# Tuning a minibinder against a Bacteroides DUF4241 protein

A tryptophan sits on a strand of our target, a DUF4241 domain-containing protein from Bacteroides, offering a broad aromatic surface with isoleucines nearby. From there the site stretches across tyrosines and histidines to a strand with backbone groups available for hydrogen bonding.

The target sequence: MQEGESFPFCWVKFDSDSGIDAQGHKIEIYIKKDSVSIDDMKSLFCDLFGAVVDELSIFSPSWWDFCIDTWNIQENTLCYDPQFLSKETASYLHILQESNIAKGYSGCCVCNDWDAYLSVALDCIMKGIAPYGNFIYNSKEQFFFYFHHTGSIGLYYENETPSIFALRKNDKYEVLSCSDVSRLSQIE

The starting minibinder, 94 residues long: GKLIPARDIYKPVLKEGRRLLRKLKREGRTGEEELEEMFDELYDLGADLFREAYKREFPEEPDDPDEDDLEAVMDFLMEKARRFLYIDLEHFDR

A model of the two together, with the target as the first chain:
Amino acid sequence: MQEGESFPFCWVKFDSDSGIDAQGHKIEIYIKKDSVSIDDMKSLFCDLFGAVVDELSIFSPSWWDFCIDTWNIQENTLCYDPQFLSKETASYLHILQESNIAKGYSGCCVCNDWDAYLSVALDCIMKGIAPYGNFIYNSKEQFFFYFHHTGSIGLYYENETPSIFALRKNDKYEVLSCSDVSRLSQIE
Amino acid sequence: GKLIPARDIYKPVLKEGRRLLRKLKREGRTGEEELEEMFDELYDLGADLFREAYKREFPEEPDDPDEDDLEAVMDFLMEKARRFLYIDLEHFDR
């Protein structure tokens, strides 16, 4: 993993008081299973983005603070002592250390081993150790996504590009849009 | 000294937050006022959990944590929790 450029999407704001403020479109992509494994999520990633995987980068506002474990709540400071880290967090931080990603780095990385990264990052997400986070993005097509702990991808996009068009036609996964959510909530 | 892992406070707060948010979304009550009431309840829960953990980790301390220190800790915890729960608010449930 290698440090890269700033997150380049002018149509998106990340705001601690409102989350993701994006002017584009949002979809959610679900695996059609009741019990979703890390391998299922890796398969979802490969099925949807394998063809463009070399165009993807990862943005994090804080790479070393992706997992909540590293924060010492009493002293309001970061602590990387293994005594206070879960195995999942330690495995994630090991990837950063091996990649020479500086503590305190905020920004983008180019990933050269998606299998290794996804294994540790998804483990943290699915176990609730990393409640949000590292956003995977394609600058060329202007979309980004994150993994959700319920076994889905939340994806934001600006325009109908080839990857977005193909993903809407994928029968293997369930795709929900804003109109789908509005229709489901009208009964109240 | 001893440290209080953030996950011991944060995980229960997030679990309750997800429960409350699911109820609000089901009822169509996701306005600003309803969300802030939810966050106030989560703040109180987190503060109680922190006081319990503090007493457990520092049993020789005669008093509760200083209120200014508690407030700083809770403001930071709630910043993280708000971001997560806003992502859950925008999550399209099946």
């Amino acid at each position: 993993m290698q440090e890269g450029e700033s997150f380049p999407f002018c149509w998106v704001k990340f705001d601690s008081d409102s989350g993701i403020d994006a002017q584009g479109h949002k979809i959610e992509i679900y695996i059609k299973k009741d019990s979703v494994s890390i391998d299922d999520m890796k398969s979802l990633f490969c099925d949807l983005f394998g063809a463009v995987v070399d165009e993807l980068s990862i943005f994090s506002p804080s790479w070393w603070d992706f997992c909540i474990d590293t924060w010492n709540i009493q002293e309001n400071t970061l602590c990387y002592d293994p005594q206070f880290l879960s195995k999942e967090t330690a495995s994630y931080l090991h990837i950063l250390q091996e990649s020479n990603i500086a503590k305190g780095y905020s920004g983008c990385c180019v990933c050269n081993d998606w299998d290794a990264y996804l294994s540790v990052a998804l483990d943290c997400i699915m176990k609730g150790i990393a409640p949000y986070g590292n956003f995977i993005y394609n600058s060329k097509e202007q979309f980004f996504f994150y993994f959700h702990h319920t076994g889905s991808i939340g994806l934001y996009y600006e325009n109908e590009t080839p990857s977005i068009f193909a993903l809407r036609k994928n029968d293997k996964y369930e795709v929900l849009s804003c109109s789908d959510v509005s229709r489901l909530s009208q009964i109240e | 000294g001893k440290l209080i892992p953030a996950r011991d406070i944060y995980k229960p707060v997030l679990k309750e937050g997800r429960r409350l948010l699911r109820k609000l979304k089901r009822e169509g009550r996701t306005g600003e006022e309803e969300l802030e009431e939810m966050f106030d309840e989560l703040y109180d829960l987190g503060a109680d959990l922190f006081r319990e953990a503090y007493k457990r980790e520092f049993p020789e301390e005669p008093d509760d944590p200083d209120e200014d220190d508690l407030e700083a800790v809770m403001d930071f915890l709630m910043e993280k929790a708000r971001r997560f729960l806003y992502i859950d608010l925008e999550h399209f449930d099946r």

All structures and outcomes here are computed by a structural model, so they are plausible predictions that no experiment has checked. Each design mutates the current lead, the best binder so far, and is compared with it.

## P5->K and F84->A

Binder P5, on the first strand, only grazes the target. Binder F84, on the third helix, rests against target P131 and H149. With lysine and alanine in their places, predicted binding is much stronger, and this design becomes the current lead.

Neither new residue makes much contact, but binder R7 gains a hydrogen bond to target S86 and a salt bridge to target E88. Removing a bulky ring or a rigid proline may let the binder settle differently, though the two effects cannot be separated.

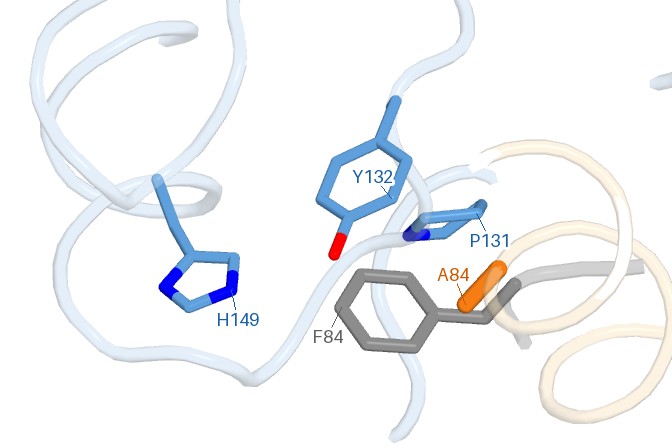
F84->A near target P131, Y132 and H149, with the old side chain in gray, the new one in orange and target residues in blue. These views use one predicted model apiece and draw its polar contacts as dashes; the text counts only contacts that most of the models share.

## E79->K

This mutation reverses a charge on the binder's third helix, where E79 touches target S16. Predicted affinity holds about level, and the lead stays. Lysine touches the same serine, suggesting that this contact cares little about charge.

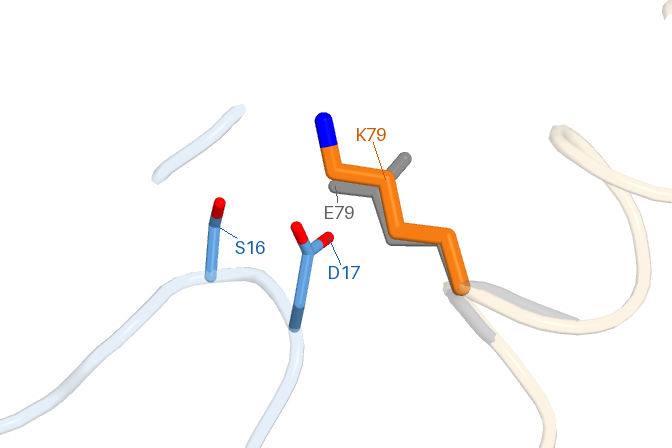
E79->K beside target S16 and D17.

## K80->E

Binder K80 hydrogen bonds to the backbone of target D65 and lies against target I68 and P131. With glutamate here, the design is about as likely to bind, by the model, so K80 remains. E80 keeps only the I68 contact, which suggests that the lysine's hydrogen bond is dispensable.

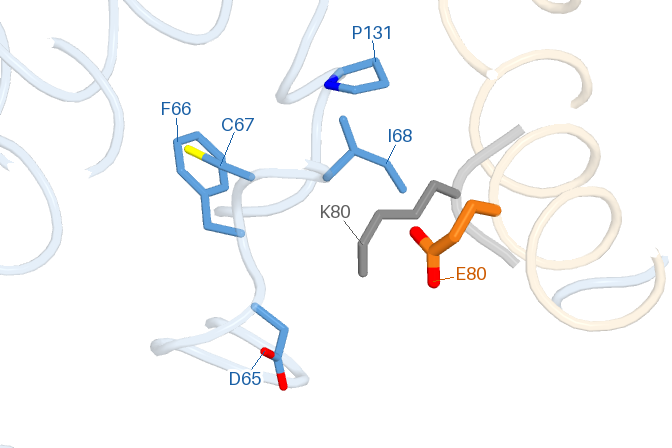
K80->E with target D65, I68 and P131.

## R18->W and H91->V

R18, on the binder's first helix, hydrogen bonds to target Y132 and H149. H91, in the binder's tail, hydrogen bonds to target E28 and touches target Y30 and H148. Predicted affinity falls sharply when both are replaced, and the pair is dropped.

The tryptophan lies against target H148, H149 and T150, and the valine still touches target E28 and H148, but those hydrogen bonds are gone. Nonpolar contact is probably a poor substitute on this polar patch, although either mutation could account for most of the loss.

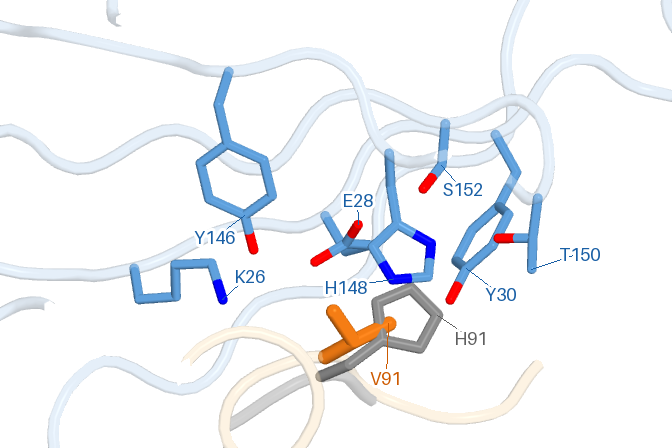
H91->V among target E28, Y30 and H148.

## F76->Y and I87->Q

Both positions lie on the binder's third helix. F76 nestles among target D65, I68, W71 and L78, while I87 fills a pocket of target I20, Y132, F135 and Y146. Making both more polar is computed to be unfavorable, so the lead is unchanged.

Y76 keeps the ring's contacts and adds a hydrogen bond to target D65, whereas Q87 retains only target Y146. A polar amide in a hydrophobic pocket looks like the main problem, but burying the tyrosine hydroxyl may also carry a cost.

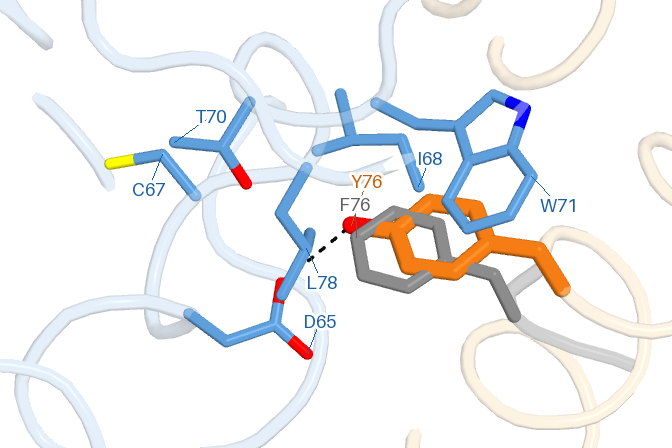
F76->Y next to target D65, I68, W71 and L78.

## R83->E

R83, also on the binder's third helix, leans on target P131. Swapping it for glutamate is predicted to boost binding, and the mutation joins the current lead.

E83 touches the same proline, while binder L3 picks up target Q74 and binder Y86 picks up target G19. The gain belongs to this one mutation, but the contacts do not clearly explain it.

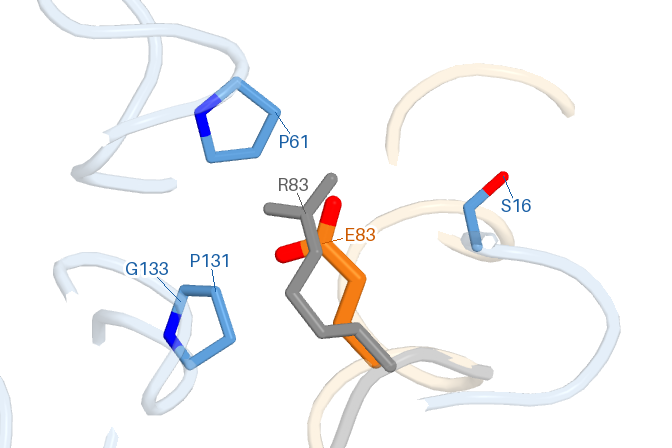
R83->E near target S16, P61 and P131.

## F92->L

In the binder's tail, F92 makes backbone hydrogen bonds to target E28 and Y30 and rests on target L176, S177 and C178. Leucine leaves predicted binding essentially unchanged and is not adopted. It shifts toward target K26 and I27 while keeping both hydrogen bonds, so the backbone may matter more here than the ring.

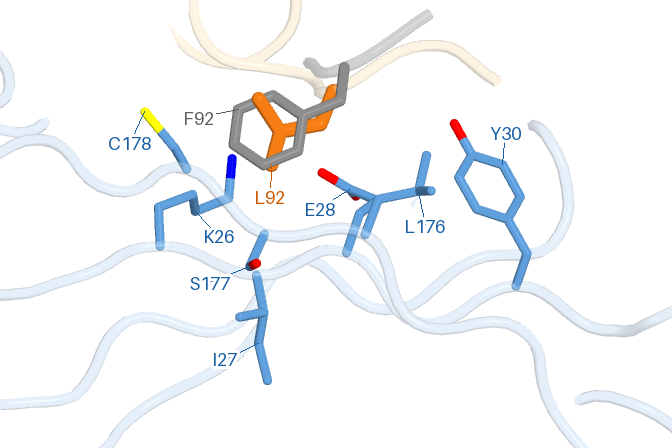
F92->L with target K26, E28, Y30 and S177.

## K80->V and D88->F

On the third helix, binder K80 reaches target D65, I68 and P131, and binder D88 hydrogen bonds to target Y132 and H148. The double mutant is far less likely to bind, by the model, and is set aside.

The model cannot place this binder reliably, so there are no new contacts to read. Since position 80 tolerates glutamate, suspicion falls on D88->F, which removes a hydrogen-bonding carboxylate. Valine is a poor helix former, however, and may contribute.

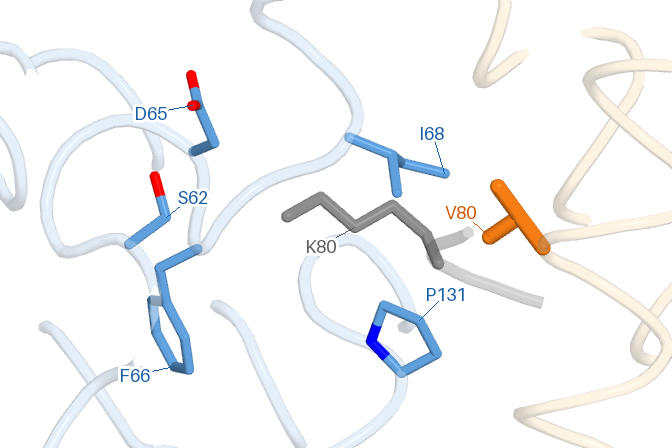
K80->V with target D65, I68 and P131.

## I4->V and E57->R

Both binder residues meet target Q74: I4 through a backbone hydrogen bond from the first strand, and E57 by contact from the second helix. The pair is computed to be about neutral, and the lead stands. Both interactions survive, probably because neither depends much on the particular side chain.

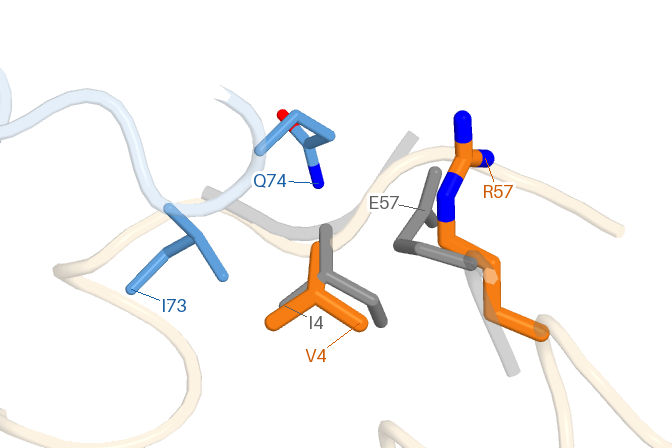
I4->V and E57->R beside target I73 and Q74.

## I4->M and R82->Q

Here binder I4, bonded through its backbone to target Q74, becomes methionine. Binder R82, which only brushes target S16 and D17 from the third helix, becomes glutamine. Predicted affinity hardly moves, and neither is kept.

M4 preserves the bond and adds contact with target I73, while Q82 stays at the margin. Both positions appear tolerant.

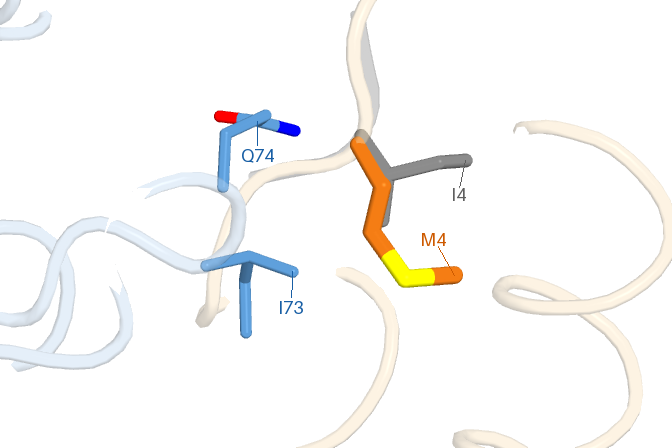
I4->M alongside target I73 and Q74.

## V73->Y and I87->Y

Two tyrosines enter the binder's third helix, replacing V73, which touches target W71, and I87 in its hydrophobic pocket. Predicted binding is weaker, so the lead keeps its residues.

Y73 reaches target I73 as well as W71, and Y87 keeps the pocket contacts and adds target G133. Elsewhere, binder I4 loses its hydrogen bond to target Q74. Tyrosine may be too large or polar for the pocket, though position 73 could share the blame. More contact need not mean a better fit.

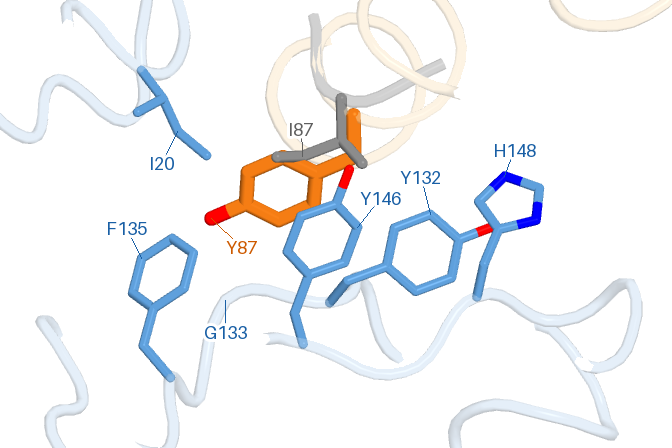
I87->Y among target I20, Y132, F135 and Y146.

## G28->E and L89->G

Binder G28 sits in a loop and binder L89 near the end of the third helix, neither in lasting contact with the target. Mutating them makes little difference to predicted binding, and the lead carries on. The new residues also make no steady contact, which likely explains the flat result.

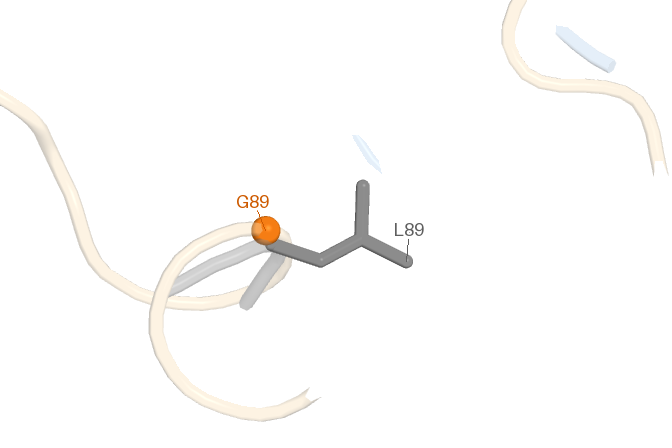
L89->G, with no target residue close enough to draw.

## K5->M and F76->L

Binder K5 skims the target surface, while binder F76 sits against target I68, W71 and L78. Together these mutations are predicted to diminish binding, and both are discarded.

M5 remains peripheral, L76 holds only target W71, and binder R7 loses hydrogen bonds to target D69 and S86. Leucine plausibly covers too little of this hydrophobic patch, although an effect of K5->M on nearby R7 cannot be excluded.

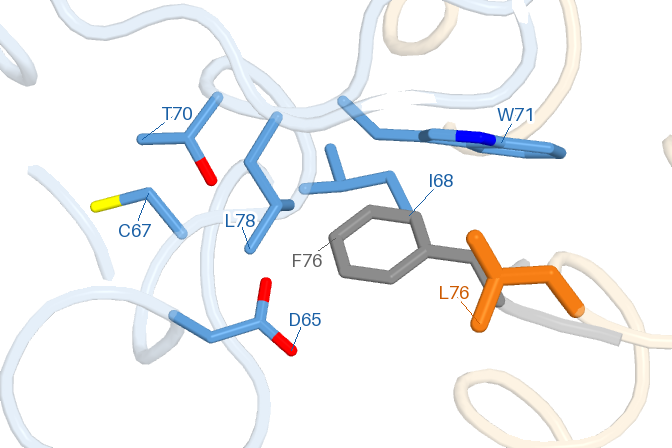
F76->L facing target I68, W71 and L78.

## V73->F and E90->N

Binder V73 touches target W71, and binder E90, at the end of the third helix, makes a backbone hydrogen bond to target K26. With phenylalanine and asparagine, predicted affinity rises, making this the current lead.

Both new residues keep the same partners, and binder D88 gains packing against target Y132. A phenyl ring may cover the tryptophan better than valine does, without tyrosine's hydroxyl to accommodate, but neither mutation is tested alone.

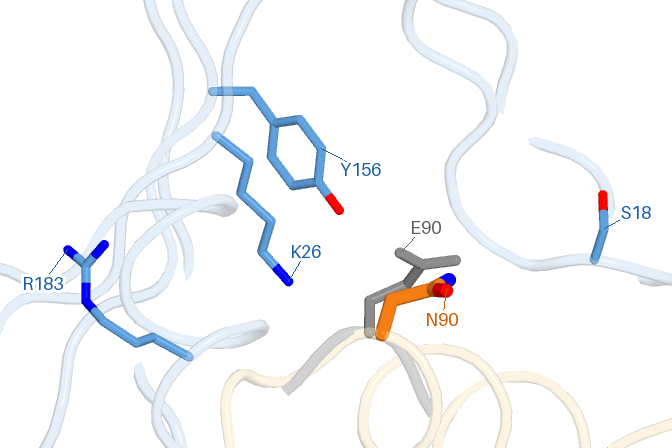
E90->N near target S18, K26 and Y156.

## F92->S

Binder F92 now lies against target E28, L176, S177, C178 and V181, with a backbone hydrogen bond to target Y30. Predicted binding is about the same with serine, so phenylalanine stays.

S92 gives up those interactions and hydrogen bonds to target E28 through both backbone and side chain. As with leucine, the ring seems optional while the backbone stays attached to this target strand.

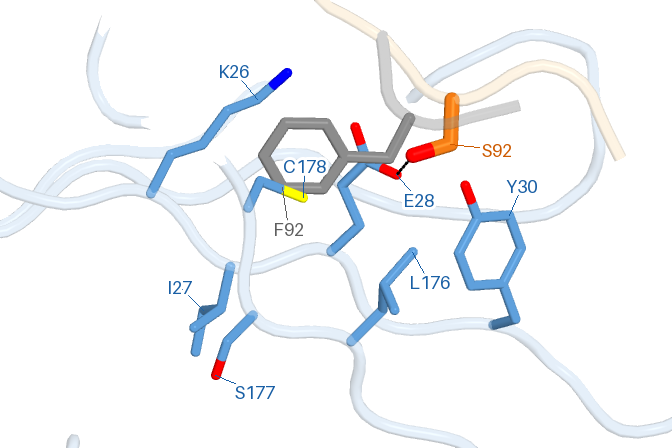
F92->S with target E28, Y30, L176 and C178.

## What this target wants from a binder

The best design overall carries P5->K, V73->F, R83->E, F84->A and E90->N. Its predicted binding is much stronger than the starting design's, and its interface is modelled with confidence.

Its sequence: GKLIKARDIYKPVLKEGRRLLRKLKREGRTGEEELEEMFDELYDLGADLFREAYKREFPEEPDDPDEDDLEAFMDFLMEKAREALYIDLNHFDR

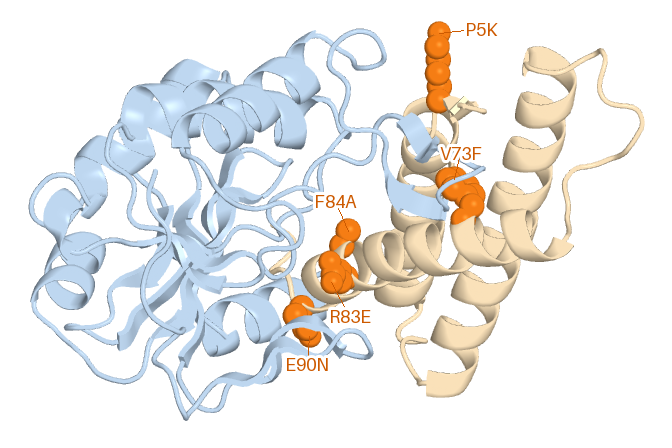
The whole final complex, with the target in pale blue, the binder in pale orange and side chains that differ from the start as orange spheres.

The binder's third helix carries much of the interface, while its N-terminal segment pairs with the backbone of target D69, W71 and I73. The predictions favor phenylalanines at binder positions 73 and 76 against target W71, and a medium-sized hydrophobe, isoleucine, at 87 in the pocket by target F135. They also favor keeping binder R18, D88 and H91 as hydrogen-bond partners for target Y132, H148, H149 and E28.

On the binder, glutamate is preferred to arginine at 83. A small residue at 84, lysine at 5 and asparagine at 90 accompany gains, though these, like most preferences here, rest on paired mutations. Positions 4, 79, 82 and 92 tolerate the substitutions tried.

The predictions argue against trading the polar anchors for hydrophobic residues, shrinking binder F76, or putting a polar or bulkier side chain in place of binder I87.